# Fitting a helical minibinder to a Maribacter carboxypeptidase-like protein

This site on a carboxypeptidase-like protein from Maribacter mixes exposed aromatic, leucine and methionine side chains with acidic and basic ones. A binder has to cover greasy surface without stranding those charges away from water. The candidate here is a 90-residue minibinder that meets the site with two helices.

Target sequence: MKRLVLLFAMLIGSLVSAQETSAIQGQILDAELFNEPLLMATVTIKNTSISTHTNFRGNFEFDNLTPGSYQLLVQFLGYEPIELPVTVASGETKNIQASLKAKSMSMADLSAQKTSSR

Starting binder: PSGMTPEEIAAKRAEITRMYREIAAAQSEAAGEMYDENVAQIREEYADDPELAEELIDELYDDFQAAQGHARRRLMLLIGRNLAEFDAQQ

Predicted starting complex, target first:
Amino acid sequence: MKRLVLLFAMLIGSLVSAQETSAIQGQILDAELFNEPLLMATVTIKNTSISTHTNFRGNFEFDNLTPGSYQLLVQFLGYEPIELPVTVASGETKNIQASLKAKSMSMADLSAQKTSSR
Amino acid sequence: PSGMTPEEIAAKRAEITRMYREIAAAQSEAAGEMYDENVAQIREEYADDPELAEELIDELYDDFQAAQGHARRRLMLLIGRNLAEFDAQQ
């Protein structure tokens, strides 16, 4: 009995070497429309091939991350991309929220045409 | 008075409108593909309970329709804002 408990404790101590996984989740919002959820925004962990898309409620998730610091790139067609630094501790699920703004038309191009006398 | 002719102004307004419509069309196509993919995933996951699967699909459809409504309002807002800004420069 006591020997089995000791062996079990030693075995547990030897086998508990698996690193706890971490996660990042969040919501992407549309700053142009009262911060309503932004569907199908692409969220990419920079310098990796890891990416996901926001769902119909603007939510995304990255599971099974190692603890550490990440740079997220958030993109949506016709919108200015943003970069978000995120640091996650061992076993932590970090929750973030960000808003994207639409790209503006280049007024320089339109103003150049305005100053032409042609 | 601007440096543009009336014809050039009309062409630029049409170009602004076309650009936003093309962006919105690409976004609508992507949303439709996501809807279809999510429907297929629900039916696969709940293959042994098709009545529950269809209930979940009905909820997904409501979310999809709401997202399309938001996208249409966004398109109208952005076109209107950019045309007003362009017109103010003329």
């Amino acid at each position: 009995m006591k020997r089995l408990v000791l062996l079990f404790a030693m075995l547990i101590g030897s086998l508990v070497s698996a690193q706890e996984t971490s996660a990042i989740q969040g919501q992407i919002l549309d700053a142009e429309l009262f911060n309503e959820p932004l569907l199908m925004a692409t969220v990419t962990i920079k310098n990796t091939s890891i990416s996901t898309h926001t769902n119909f409620r603007g939510n995304f998730e990255f599971d099974n991350l190692t603890p550490g610091s990440y740079q997220l790139l958030v993109q949506f067609l016709g919108y200015e991309p943003i970069e978000l630094p995120v640091t996650v501790a061992s076993g932590e699920t970090k929750n973030i929220q960000a808003s994207l703004k639409a790209k503006s038309m280049s007024m320089a191009d339109l103003s150049a045409q305005k100053t032409s006398s042609r | 008075p601007s440096g543009m002719t009336p014809e050039e102004i009309a062409a630029k307004r049409a170009e602004i409108t076309r650009m936003y419509r093309e962006i919105a069309a690409a976004q609508s196509e992507a949303a439709g593909e996501m809807y279809d993919e999510n429907v297929a995933q629900i039916r696969e996951e709940y293959a042994d309970d098709p009545e529950l699967a269809e209930e979940l699909i009905d909820e997904l459809y409501d979310d999809f329709q709401a997202a399309q409504g938001h996208a249409r309002r966004r398109l109208m807002l952005l076109i209107g804002r950019n045309l007003a800004e362009f017109d103010a420069q003329q």

All structures and effects of edits below are computed, not measured. Each step makes one edit to the incumbent, the best binder so far, and "position" always refers to the binder.

## Helix 1 and the target's M105

Step 1, M to K at position 19, likely leaves predicted binding neither tighter nor looser than the incumbent's. Methionine rests against the target's M105, and lysine keeps that contact while also reaching Q113. Its long hydrocarbon stem can presumably stand in for methionine. A tie leaves the incumbent in place.

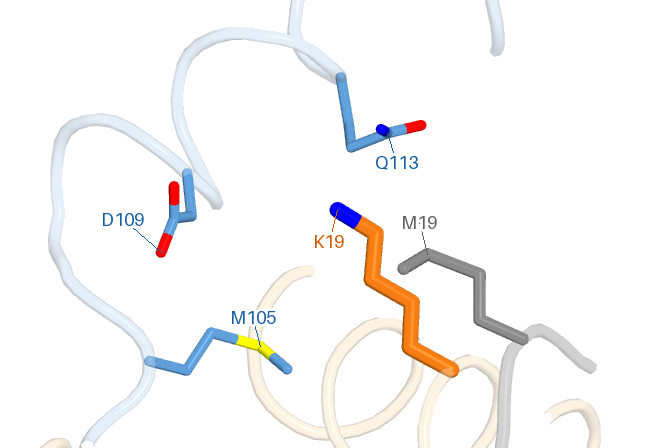
M to K at position 19, with the old side chain gray, the new one orange and target residues M105, D109 and Q113 blue. Dashes in these pictures mark polar contacts in a single prediction; the text counts only contacts that most of the models share.

In step 2, the binder bearing I to W at position 16 is predicted to engage the target about as tightly as the incumbent does. Both side chains lie against the target's M105, so the larger ring finds no new partner. The binder's Q27 loses its hydrogen bond to the backbone of target L77, at no evident cost.

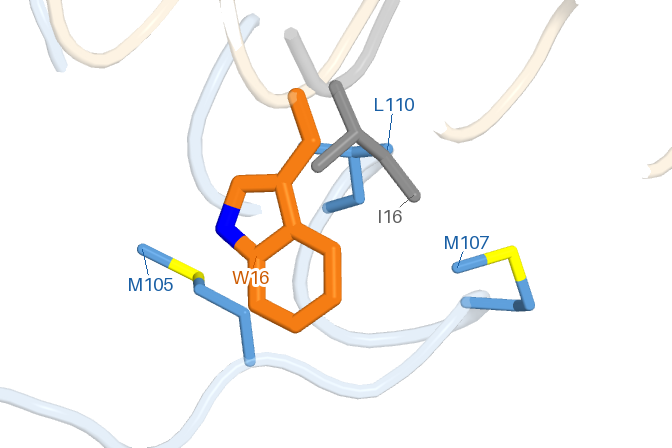
I to W at position 16, with target M105, M107 and L110.

## Around the target's M40, F56 and M105

Step 3 is A to F at position 31, probably looser than the incumbent according to the prediction. Alanine only grazes target L39, M40 and F56. Phenylalanine presses against target M40 and F76, but the binder's M34 moves from target N55 and F56 to H53, and the binder's L60 also leaves F56. The ring seems to make room at its neighbours' expense, and alanine stays.

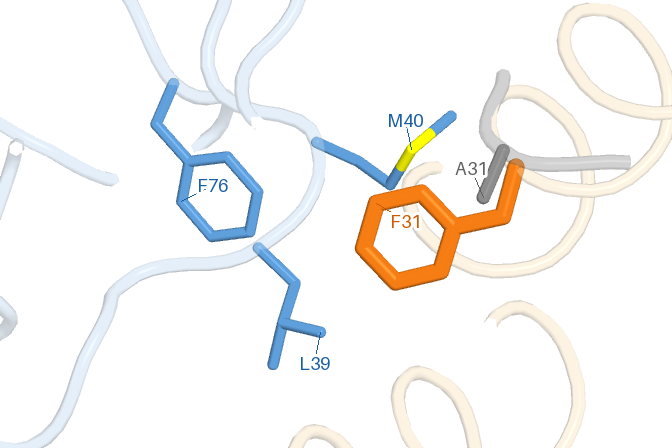
A to F at position 31, with the old binder overlaid on the new pose and target L39, M40 and F76.

Taken alone, step 4's F to E at position 64 may well match the incumbent's predicted affinity. Glutamate still lies against target F56, and elsewhere the binder's N82 gains a hydrogen bond to target S104. Pairing two aromatic rings here appears to be optional.

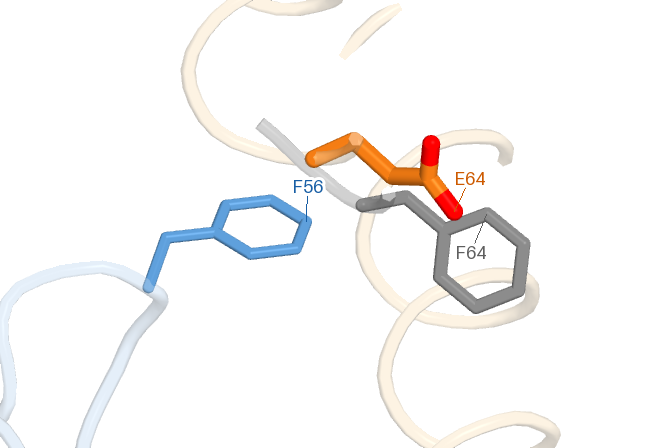
F to E at position 64, beside target F56.

Step 5 looks at F to M at position 64, which doesn't appreciably move predicted binding. Methionine takes over the contact with target F56, as a flexible nonpolar chain readily can. The incumbent keeps its phenylalanine.

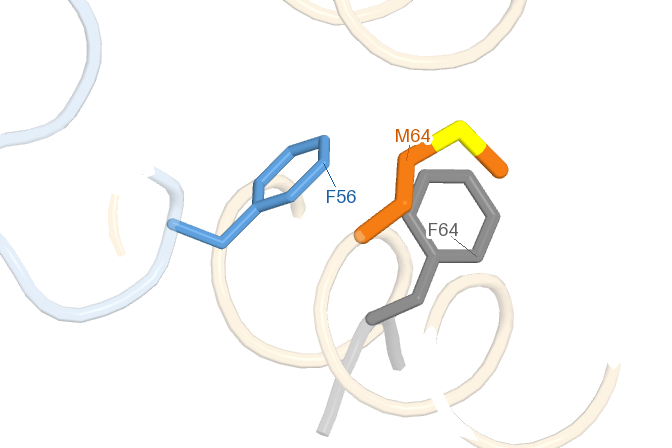
F to M at position 64, beside target F56.

In step 6, A to M at position 30 is expected to make the binder neither tighter nor looser. A glancing contact with target M40 becomes real packing, while the binder's R73 comes off target L33. Filling out a contact does not necessarily improve the whole interface.

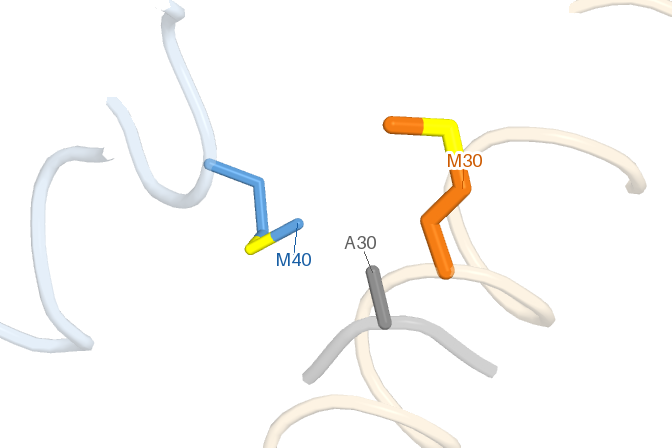
A to M at position 30, beside target M40.

With I to L at position 16, the step 7 binder is modelled as holding on about as tightly as the incumbent. Leucine merely brushes target M105, where isoleucine sits snugly. Together with the tryptophan result, this suggests that little depends on the exact shape here.

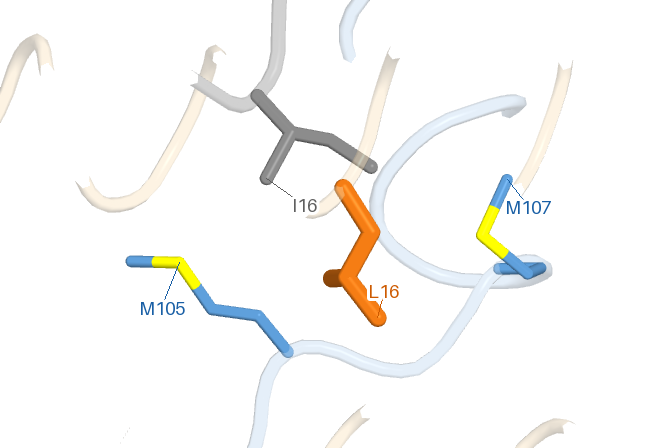
I to L at position 16, with target M105 and M107.

Step 8 is A to W at position 31, predicted to be looser than the incumbent. Tryptophan settles against target L39, replacing alanine's light touches on L39, M40 and F56. The contacts alone don't explain the drop, but two aromatics faring poorly here suggest limited room.

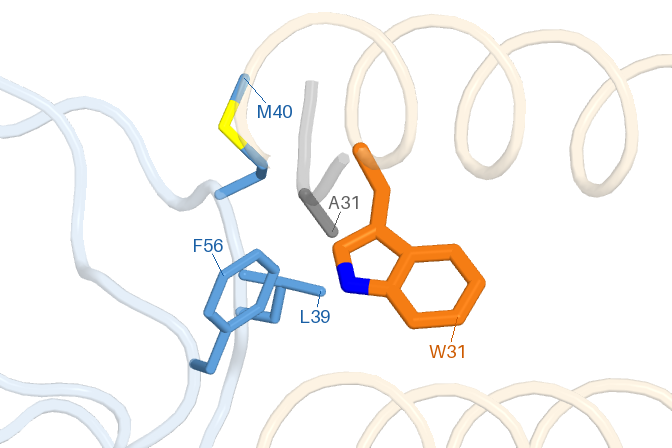
A to W at position 31, with target L39, M40 and F56.

## The target's acidic loop and C-terminal helix

On its own, L to I at position 77, step 9, is expected to bind about as tightly as the incumbent. Either isomer just skims target E32 and L33, so moving the branch point changes little. The binder's D63 slips off target F56 with no apparent penalty.

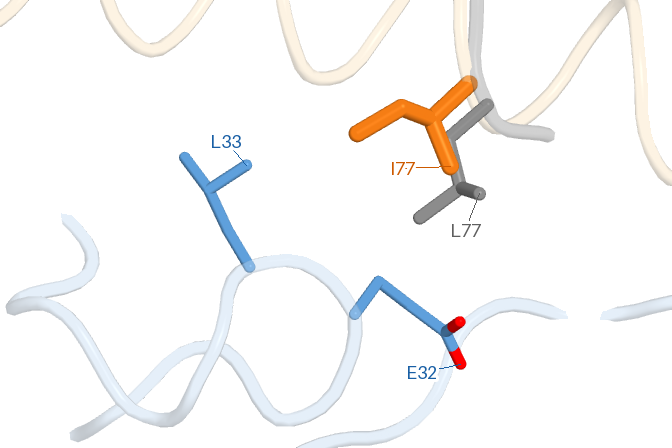
L to I at position 77, with target E32 and L33.

Step 10 looks at K to I at position 12, which leaves computed binding about where it is. Lysine hardly reaches target L110, and isoleucine makes only faint contact with L110 and K114. The binder's E15 picks up target Q113, but position 12 itself seems too peripheral to matter much.

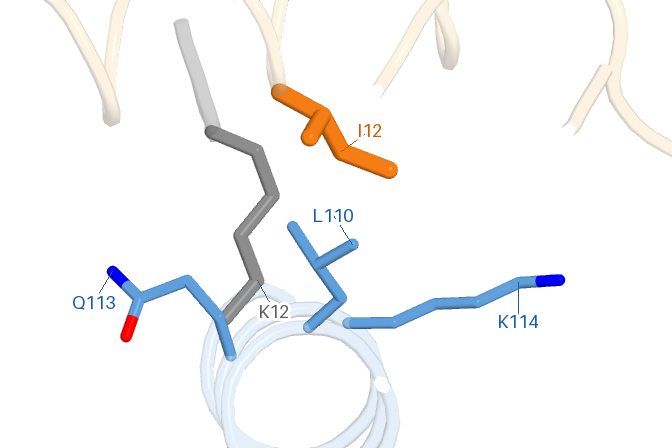
K to I at position 12, with target L110, Q113 and K114.

## The middle of helix 2

Step 11, R to H at position 74, is predicted to make the binder looser than the incumbent. Arginine forms a salt bridge with target D30 and lies along F76 and Y79. Histidine touches and hydrogen-bonds to Y79 but gives up the other partners. Being shorter and mostly neutral, it probably cannot serve the acid and the rings together.

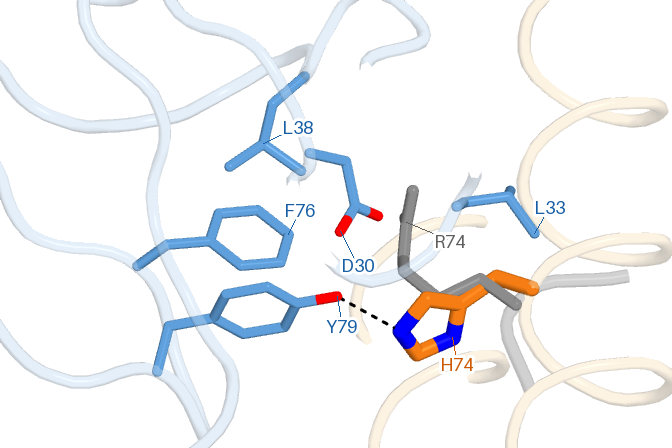
R to H at position 74, with target D30, L33, L38, F76 and Y79.

In step 12, the binder bearing L to K at position 78 is predicted to engage far less tightly than the incumbent. Leucine nestles against target E32 and A102. The lysine variant cannot be placed reliably on the target, so there are no new contacts to interpret. One plausible cause is the cost of partly burying a charge, even near a glutamate.

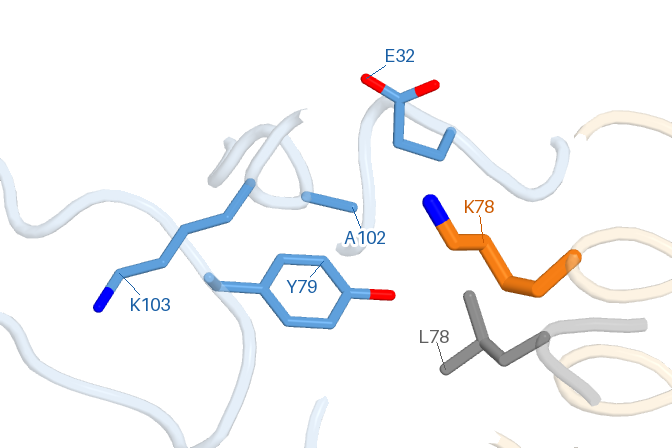
L to K at position 78, with target E32, Y79, A102 and K103.

Step 13 is A to L at position 67, probably looser than the incumbent as modelled. Alanine sits lightly by target L39 and F56, whereas leucine leans into L39. The binder's M34 again trades target N55 and F56 for H53, and its H70 loses packing against target E36. As in step 3, extra bulk appears to disturb the surrounding fit.

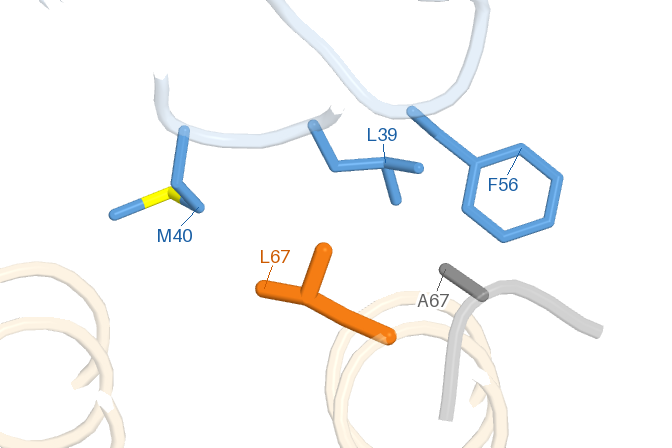
A to L at position 67, with target L39, M40 and F56.

Taken alone, step 14's L to H at position 78 may well equal the incumbent in computed affinity. Histidine exchanges leucine's contacts with target E32 and A102 for packing and a hydrogen bond with Y79. The binder's R74 gains target L33, while its I16 loses target M105. Some polarity is evidently tolerated, which points to charge or shape as lysine's problem.

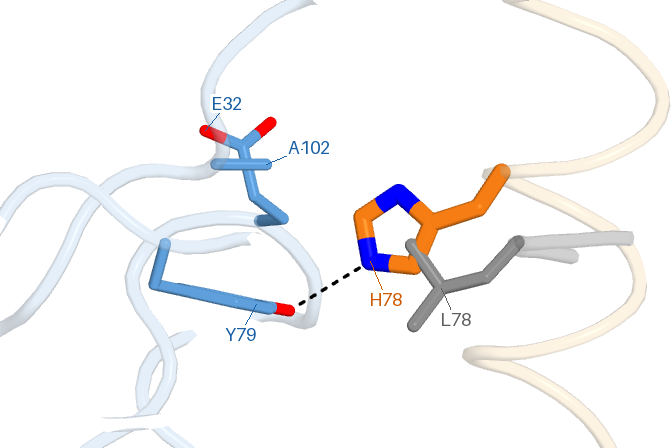
L to H at position 78, with target E32, Y79 and A102.

Step 15 looks at F to Y at position 64, which barely moves predicted binding. The ring still meets target F56, the hydroxyl gains no hydrogen bond to the target, and the binder's R73 loses touch with target L33. Acidic, aliphatic and aromatic side chains all seem acceptable here. The starting design remains the incumbent.

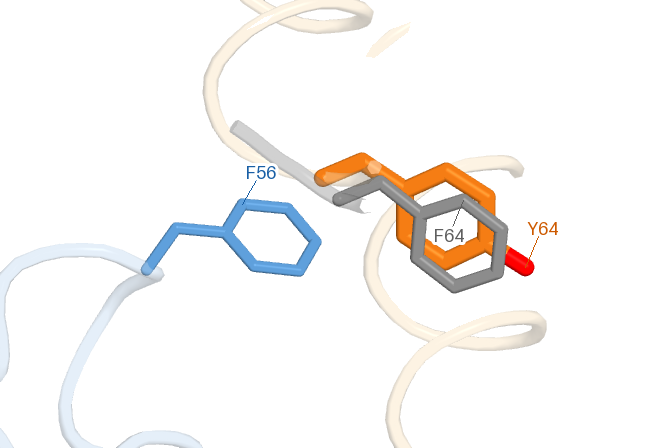
F to Y at position 64, beside target F56.

## Facing the target's C-terminal segment

In step 16, F to P at position 86 likely makes modelled binding neither tighter nor looser. Phenylalanine touches target L110, while proline has no lasting partner. Proline usually disrupts a helix, but this close to the binder's end there may be little to disrupt.

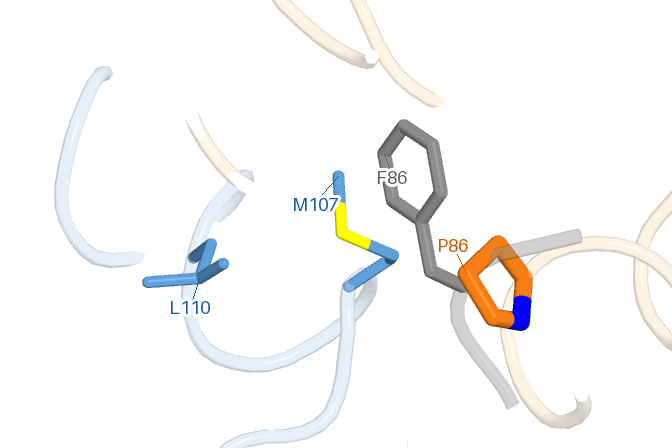
F to P at position 86, with target M107 and L110.

In step 17, the binder bearing R to I at position 81 is predicted to engage far more tightly than the incumbent, and replaces it. Arginine's salt bridge with target E32 gives way to isoleucine packing against target S104, and the pose shifts. The binder's I16 and M19 leave target M105, its E15 and I16 meet target M107, and its Q27 comes off target F76. The binder's R18 also ends up near the like-charged target K114.

Exposed salt bridges often contribute little, and a compact nonpolar residue may let the partners settle together better. With so much rearranged, no single contact can take the credit.

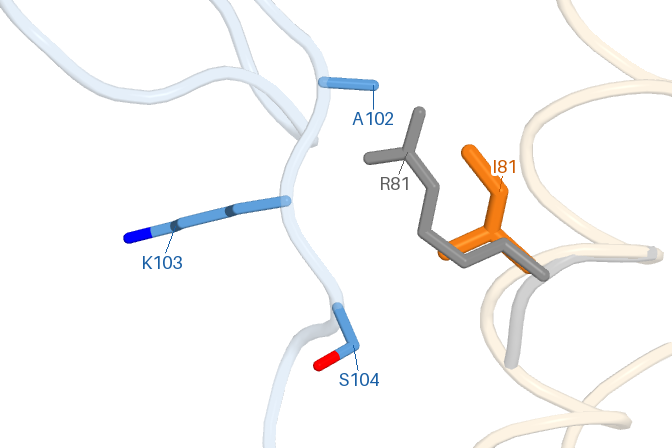
R to I at position 81, with the old binder overlaid on the new pose and target A102, K103 and S104.

Step 18 is Y to A at position 20, predicted to be far looser than the new incumbent. In the shifted pose tyrosine rests on target L110, but alanine holds no stable contact. The binder also loses the salt bridge from its E22 to target K114, and the packing of its L78 and I81 against target Y79 and S104, respectively. Bulk here seems to support the wider arrangement, so the edit is dropped.

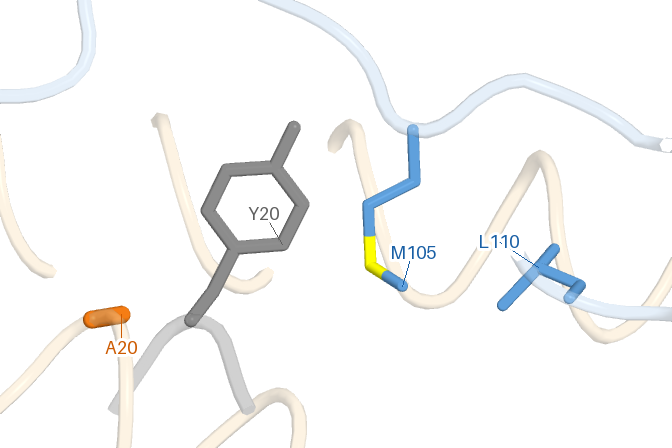
Y to A at position 20, with target M105 and L110.

Added to the incumbent in step 19, Y to L at position 20 may well tighten binding, by the prediction, and is kept. Leucine preserves the contact with target L110, and the binder's I23 now joins it there. Set beside alanine, this suggests a need for nonpolar volume, which leucine supplies in a better-fitting shape than tyrosine.

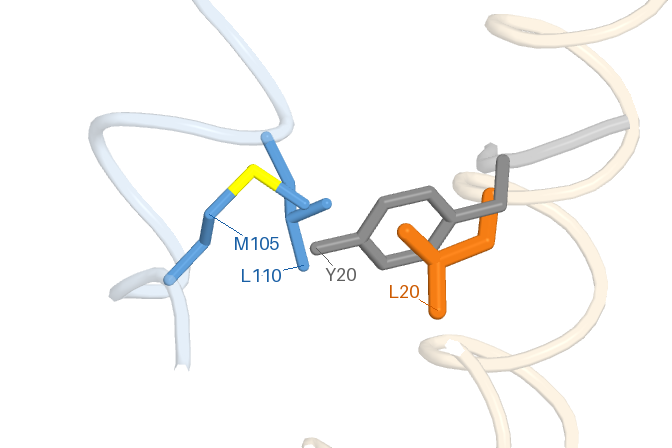
Y to L at position 20, with target M105 and L110.

## The whole interface

The best design carries R to I at position 81 and Y to L at position 20. It ranks far above the start in predicted binding, and its interface is modelled with confidence.

Final binder: PSGMTPEEIAAKRAEITRMLREIAAAQSEAAGEMYDENVAQIREEYADDPELAEELIDELYDDFQAAQGHARRRLMLLIGINLAEFDAQQ

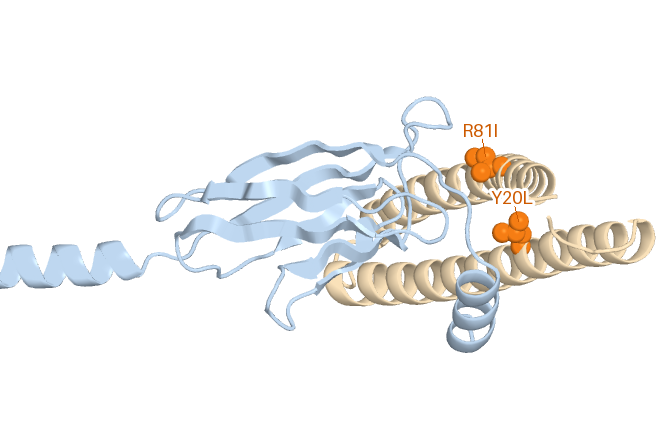
The final complex, with the target pale blue, the binder pale orange and side chains that differ from the start as orange spheres.

The predictions favor medium-sized nonpolar side chains facing the target's C-terminal segment: binder I81 against target S104, and binder L20 and I23 against target L110. They favor keeping arginine at position 74, along target F76 and Y79, and leucine at position 78, where histidine is tolerated in the starting background. In the final model, binder M34 covers target L39, M40 and F56, binder H70 hydrogen-bonds to target D30, and binder D63 and R73 form salt bridges with target R57 and E36, respectively. Those binder residues, like I23, are not varied, so their importance is untested.

Positions 12, 16, 19, 30, 64, 77 and 86 accept the substitutions tried before the pose shift, with no predicted gain. The things to avoid, by these predictions, are bulky replacements for the alanines at positions 31 and 67, histidine at 74, lysine at 78, a return to arginine at 81, and trimming position 20 down to alanine.